The target is a domain of the bovine cation-independent mannose-6-phosphate receptor.

Target sequence: LLCGVSDGKQRFDLSALARHSELEQNWEAVDGSQREAEKKHFFINICHRVLQTGQARGCPEDAAVCAVDKNGSKNLGRFISSPTREKGNIQLSYSDGDECGGGQKIITNITLMCKPGDLESAPVLTTSRADGCFYEFEWRTAAACVL

Starting antibody Fv, each chain numbered sequentially: VH: QVQLVQSGAEVKKPGASVKVSCKAFGYTFTDYYLHWVRQAPGQGLEWVGWINPNSGRTNYAQKFKGRVTMTRDTSISTAYMELSRLRSDDTAVYYCARDEGYSYGFFDYWGQGTMVTVSS VL: DIQMTQSPSSVSASVGDRVTIACRASQSIRSYLNWYQQRPGKAPQLLIYAASSLQSGVPSRFSGSGSGTDFTLTINSLQPEDFATYYCQQDYRIPYTFGGGTKLEIK

Predicted starting complex, target first:
Amino acid sequence: LLCGVSDGKQRFDLSALARHSELEQNWEAVDGSQREAEKKHFFINICHRVLQTGQARGCPEDAAVCAVDKNGSKNLGRFISSPTREKGNIQLSYSDGDECGGGQKIITNITLMCKPGDLESAPVLTTSRADGCFYEFEWRTAAACVL
Amino acid sequence: QVQLVQSGAEVKKPGASVKVSCKAFGYTFTDYYLHWVRQAPGQGLEWVGWINPNSGRTNYAQKFKGRVTMTRDTSISTAYMELSRLRSDDTAVYYCARDEGYSYGFFDYWGQGTMVTVSS
Amino acid sequence: DIQMTQSPSSVSASVGDRVTIACRASQSIRSYLNWYQQRPGKAPQLLIYAASSLQSGVPSRFSGSGSGTDFTLTINSLQPEDFATYYCQQDYRIPYTFGGGTKLEIK
């Protein structure tokens, strides 16, 4: 598995966003449509499983994205595919998450968009499908810029 | 009114297995992680692992992987911890303890404890 | 694994005294530090979570402070029911680990 993509002319490397050490922190997003006590928290890593620290300490070991709420934690997808180019952006698709009904497993896509000079950005939840089987995040970051 | 009630004391020989139960009362069993923590006589506390009663997922301290199995039966609000290939240094009081939701890792209610004695 | 070191291992004190118990983590655990009281023959009971937050029903004479690696439990004006063993515990990373305990005895 690669943590980057090349289209023959341009090269991209997302490894600066990866969190490997228990001294680091997962990236986080919150479903802001809920009251505080009912909020769902998302813990996200890039090209790596989530770190089991803080409120992510109960996450499944192999999750690359983990959702946590008052009812527990769910695996929203594993890092088992390399990133791809998608309409000028970089897409990372995490698949083979927890079962979500009908024999389906949860999939999460992260679309990373180049934003030069922005090293303090965060992923934002843009899609949460009603059947609970699909999640989508967008992330504007300098790490998604061409090398 | 939250209460965790554990099964009675056990005496086992080395090499045997033990299964301890923990029945939950006064709250929605599947909303809170349950942890198992042990305490050898005259010693401190040692975390064994947790179970998410909703999904059945578990996480064990590395020291116990391969020898511990945590399960639950949601129809009777009961969690179980089974420890196999027992040794004399497994002699301890075993507690179940409720996590305050969201996998916070602090334990607001504890069972009364189950003494497991392993003697040759 | 994160090692938790408590000091002192025991302390003798009188009713009305102020007692301080220290807990040190082998690496930063930010504020993910909890305190428990255990009376003889009983299960532990939560006193403080997140370093300084008092659990519901716990008397205000108990307080916690610290962050990073160094933490303190303070009991102001000891009462007879406070003579017990006290444990710190980190919940920053699995395996969750406890300090060795501090036994508080009546002088």

All structures and binding outcomes here are predictions drawn from modeled interfaces, not measurements.

The first variant combines heavy-chain Arg57Tyr with light-chain Arg30Ser. Neither arginine has a definable partner, because the starting antibody has no reliable placement on the target. Computed binding stays just as poor. The placement remains uncertain, and the starting design stays the parent, the best design so far.

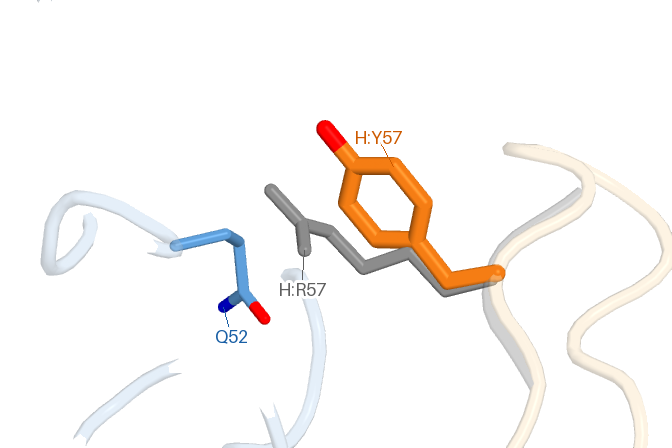
Heavy-chain Arg57Tyr near target Gln52, with the parent overlaid on the variant's pose, the old side chain gray, the new one orange and target residues blue. Throughout, dashed lines are the polar contacts of just the one model drawn; some don't hold up in repeat predictions, and the text doesn't count them.

Next, heavy-chain Arg57Gly joins light-chain Arg30Tyr/Asp91Ser, removing an acidic side chain along with the same arginines. Predicted binding is no stronger, and there is still no trustworthy interface to inspect.

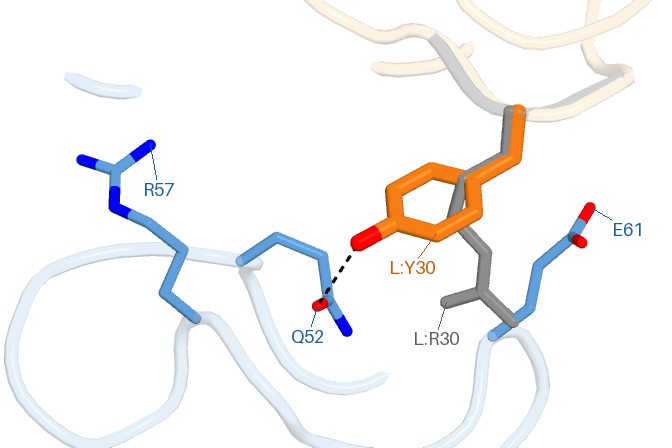
Light-chain Arg30Tyr in an overlay, with target Gln52, Arg57 and Glu61.

Heavy-chain Arg57Gly with light-chain Arg30Ser/Asp91Ser repeats that combination with a small polar residue in CDR-L1. Computed binding again fails to move, and the antibody still finds no definite site.

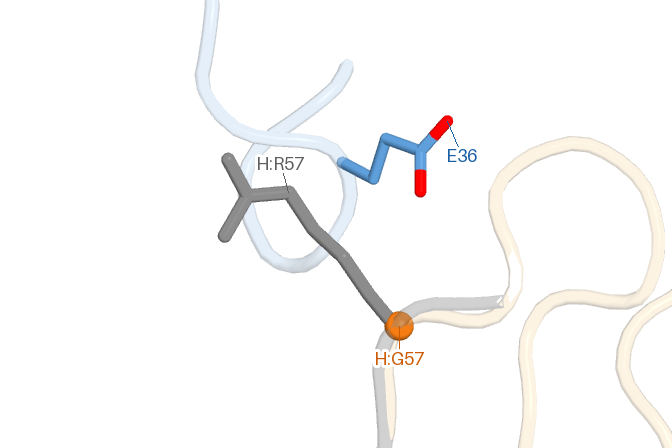
Heavy-chain Arg57Gly in an overlay, with target Glu36.

Heavy-chain Tyr33Leu/Tyr104Leu and light-chain Tyr32Ser take aromatic rings out of CDR-H1, CDR-H3 and CDR-L1. The prediction is as poor as the parent's. With neither antibody docked convincingly, this says little about what the tyrosines can contribute.

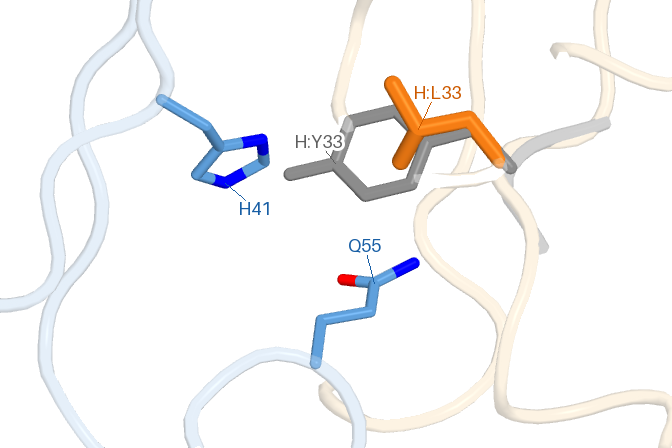
Heavy-chain Tyr33Leu in an overlay, with target His41 and Gln55.

Heavy-chain Arg57Leu with light-chain Ile94Gln/Tyr96Gln makes CDR-H2 more hydrophobic and CDR-L3 more polar. Predicted binding remains equally weak and the pose unresolved, so the parent stands.

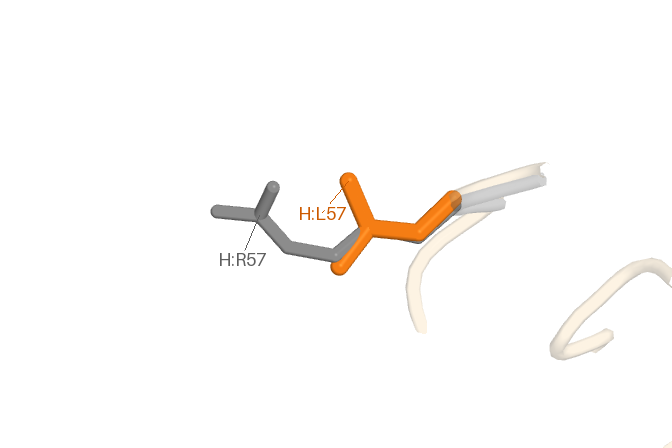
Heavy-chain Arg57Leu in an overlay, with no target residue near enough to draw.

Heavy-chain Asp99Glu comes with light-chain Arg30Ser/Asp91Ser/Ile94Phe, again at positions without assignable contacts. Computed binding goes up sharply, and this variant becomes the parent. A defined interface appears around Arg57 in a target loop. Heavy-chain Glu99 in CDR-H3 forms a salt bridge with it, while in CDR-L3 the light-chain Ser91 backbone hydrogen-bonds to it and Phe94 lies against it. Light-chain Ser30 has no consistent partner.

Glutamate's extra methylene plausibly brings the carboxylate within reach of the arginine, although no single change can take the credit. Both serines have already appeared without benefit alongside heavy-chain Arg57Gly, which suggests they are not sufficient alone.

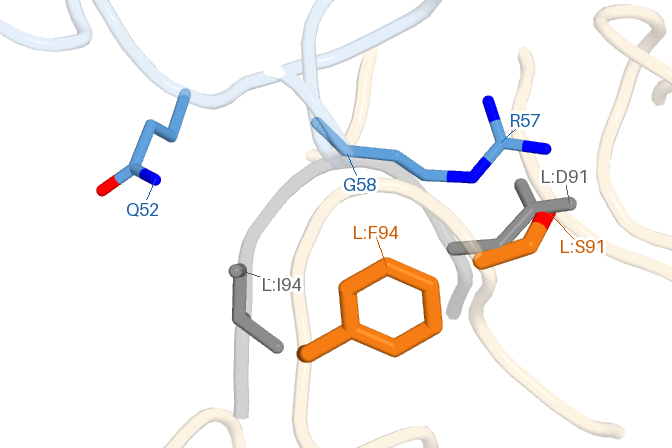
Light-chain Asp91Ser/Ile94Phe with target Gln52, Arg57 and Gly58.

Heavy-chain Asn59Arg/Gly101Trp and light-chain Ser30Tyr enlarge three residues that make no persistent contact in this parent. The combination is computed to be favorable and is carried forward. Heavy-chain Trp101 rests against target Val68, Asp69 and Lys70, where a strand runs into a loop, while heavy-chain Arg59 only grazes target Gln52 and Arg57 through Cys59. Light-chain Tyr30 hydrogen-bonds to the target's Leu23 backbone and touches its Gln25. Target Gln55 also gains hydrogen bonds from the heavy-chain Ser103 backbone and light-chain Tyr32. Burial of the broad indole ring is an attractive explanation, but its contribution is not isolated.

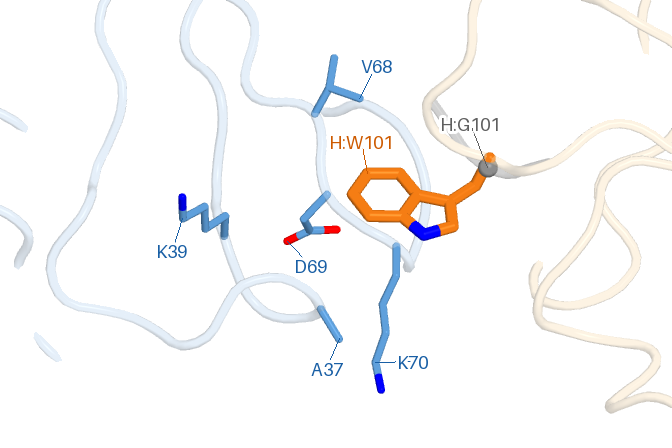
Heavy-chain Gly101Trp with target Ala37, Lys39, Val68, Asp69 and Lys70.

The next variant pairs heavy-chain Asn54Gln with light-chain Tyr32Leu. The asparagine hydrogen-bonds to target Asn71, and the tyrosine covers target Gly54 and Gln55, hydrogen-bonding to both the backbone and side chain of the latter. Predicted binding is far weaker, and the parent is kept. The antibody no longer docks reliably. Leucine cannot replace the tyrosine's ring or hydroxyl, and glutamine may be too long for the asparagine's site, so either change could be responsible.

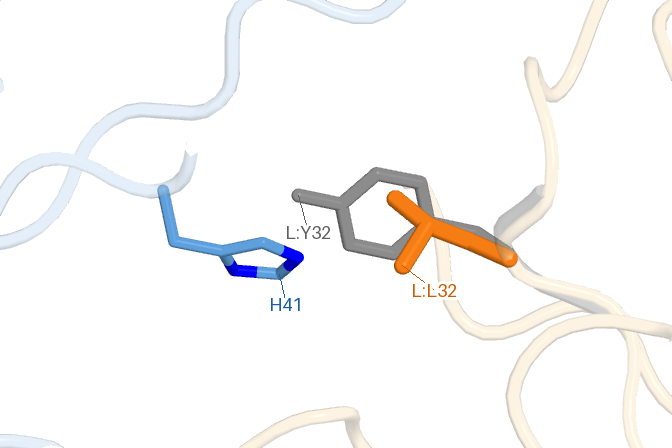
Light-chain Tyr32Leu in an overlay, with target His41.

Light-chain Tyr30Arg restores the starting residue where tyrosine contacts target Gln25 and the Leu23 backbone. Computed binding goes up, giving a new parent. Arginine still lies against Gln25 but loses the hydrogen bond to Leu23, so the contacts do not explain the gain. Its positive charge may suit a target loop that carries Glu22 and Glu24.

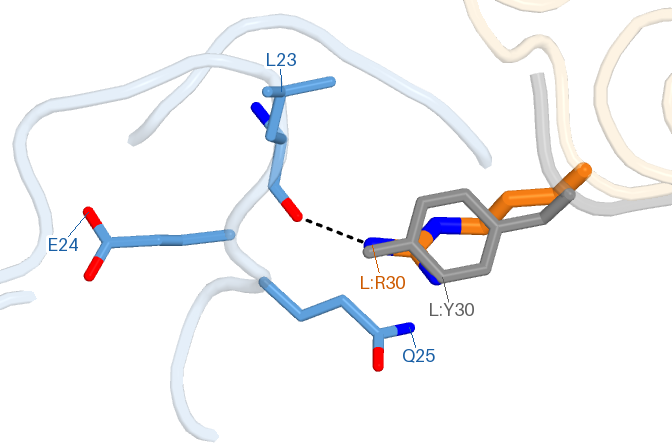
Light-chain Tyr30Arg with target Leu23, Glu24 and Gln25.

In light-chain Ser28Tyr/Phe94Ile, the outgoing serine has no regular partner and the phenylalanine touches target Arg57. Predicted binding is slightly stronger, and both changes pass into the parent. Light-chain Ile94 keeps the arginine contact, suggesting that a ring is unnecessary there. Light-chain Tyr28 leans on target Glu22 and Leu23, and its backbone hydrogen-bonds to Glu22.

Elsewhere, heavy-chain Asn52 and Asn54 gain hydrogen bonds to the target's Lys70 backbone, and heavy-chain Ser55 to its Asn71 backbone. However, Asn54 loses its bond to Asn71, and light-chain Arg93 its salt bridge with target Glu22. These trades may be why the gain is small.

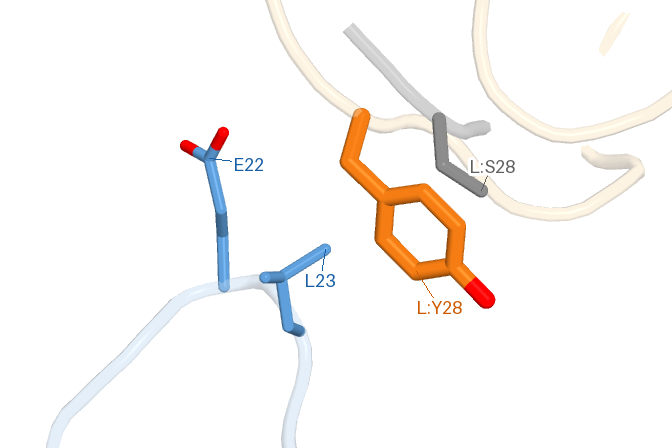
Light-chain Ser28Tyr with target Glu22 and Leu23.

Light-chain Tyr92Trp enlarges a CDR-L3 residue that sits on target Thr53 and Gly54 and hydrogen-bonds to the backbones of Glu22 and Gly54. Computed binding is essentially unchanged, and tyrosine stays. Tryptophan preserves the Thr53 and Gly54 contacts but not the bond to Glu22. CDR-L1 loses some contacts while the heavy chain gains others, perhaps evening the balance.

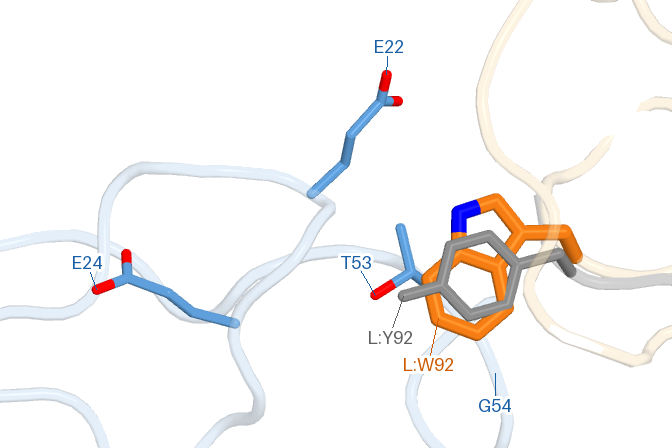
Light-chain Tyr92Trp with target Glu22, Glu24, Thr53 and Gly54.

Light-chain Arg93Lys shortens a basic side chain resting on target Thr53. Predicted binding holds about level, so the change is not adopted. Lysine keeps that contact and adds a salt bridge with target Glu22, but light-chain Tyr28 loses its backbone bond to the same glutamate. One interaction seems simply to replace the other.

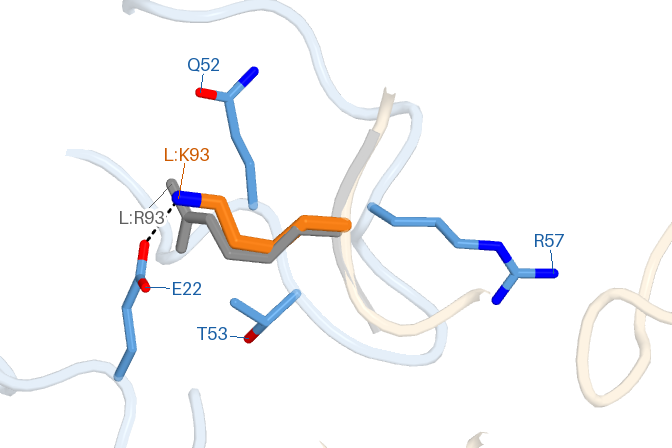
Light-chain Arg93Lys with target Glu22, Gln52, Thr53 and Arg57.

Light-chain Ser91Glu puts an acid at the position whose backbone hydrogen-bonds to target Arg57. The change is computed to be strongly unfavorable and is dropped. No dependable pose survives. Heavy-chain Glu99 already pairs with that arginine, so another carboxylate may crowd the site and repel the first. Consistent with this, the designs with aspartate here also lack a clear pose.

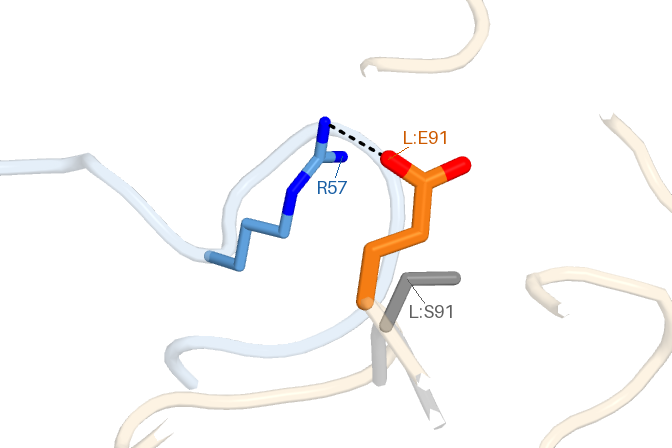
Light-chain Ser91Glu with target Arg57.

Light-chain Ala50Lys/Arg93Lys replaces a CDR-L2 alanine that has no lasting contact, together with the arginine on target Thr53. Computed binding barely shifts, and the parent remains. Light-chain Lys50 finds no stable partner, while Lys93 again pairs with target Glu22 as Tyr28 lets go of it. Light-chain Tyr32 also loses a bond to target Gln55, possibly offset by new contacts from heavy-chain Arg59.

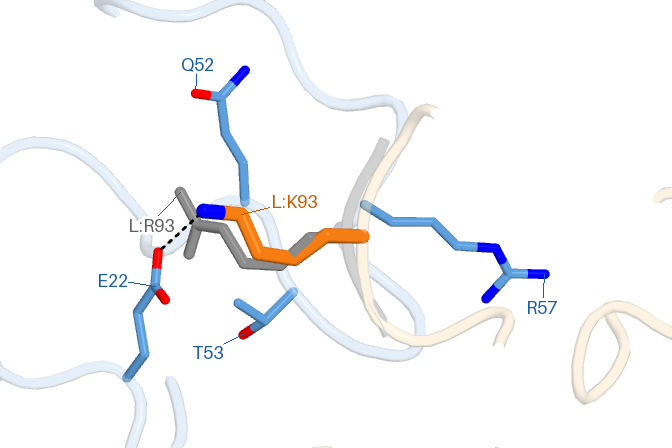
Light-chain Arg93Lys in the double variant, with target Glu22, Gln52, Thr53 and Arg57.

Light-chain Arg30Tyr/Ala50Lys changes the same alanine and an arginine that now both touches and hydrogen-bonds to target Gln25. Computed binding goes down, and neither change is kept. Tyrosine recovers its bond to the target's Leu23 backbone, lysine remains unengaged, and the CDR-H2 hydrogen bonds rearrange. Losing the arginine is the likelier cause, since it has already outperformed tyrosine as a single change.

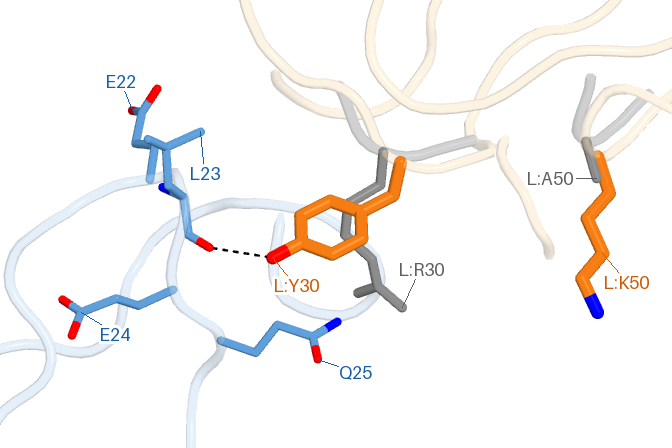
Light-chain Arg30Tyr/Ala50Lys with target Glu22, Leu23, Glu24 and Gln25.

The best design overall carries heavy-chain Asn59Arg/Asp99Glu/Gly101Trp and light-chain Ser28Tyr/Asp91Ser, with light-chain Arg30 and Ile94 back as they began. Its interface is modeled with confidence, and its predicted binding is far stronger than the starting antibody's.

Final sequence: VH: QVQLVQSGAEVKKPGASVKVSCKAFGYTFTDYYLHWVRQAPGQGLEWVGWINPNSGRTRYAQKFKGRVTMTRDTSISTAYMELSRLRSDDTAVYYCAREEWYSYGFFDYWGQGTMVTVSS VL: DIQMTQSPSSVSASVGDRVTIACRASQYIRSYLNWYQQRPGKAPQLLIYAASSLQSGVPSRFSGSGSGTDFTLTINSLQPEDFATYYCQQSYRIPYTFGGGTKLEIK

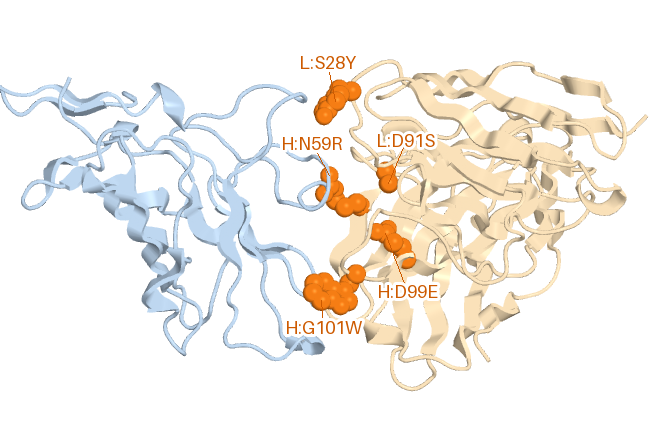
The whole final complex, with the target pale blue, the antibody pale orange and side chains that differ from the start as orange spheres.

The predictions favor a binder that surrounds target Arg57, with glutamate at heavy-chain 99 for the salt bridge, a small neutral serine at light-chain 91, isoleucine or phenylalanine at light-chain 94, and light-chain Tyr96 alongside. Aromatic residues cover the neighboring surface: light-chain Tyr32 and a tyrosine or tryptophan at 92 lie over target Thr53 through Gln55, and heavy-chain Trp101 over target His41 and Val68 through Lys70. At one edge, the short polar heavy-chain Asn52, Asn54 and Ser55 bond to the target backbone at Lys70 and Asn71. At the other, light-chain Tyr28 and Arg30 suit the acidic target loop from Glu22 to Gln25.

The predictions argue against an acid at light-chain 91, tyrosine in place of light-chain Arg30, and the combination of heavy-chain Asn54Gln with light-chain Tyr32Leu. Lysine at light-chain 50 or 93 brings no evident computed benefit, even where it adds a salt bridge.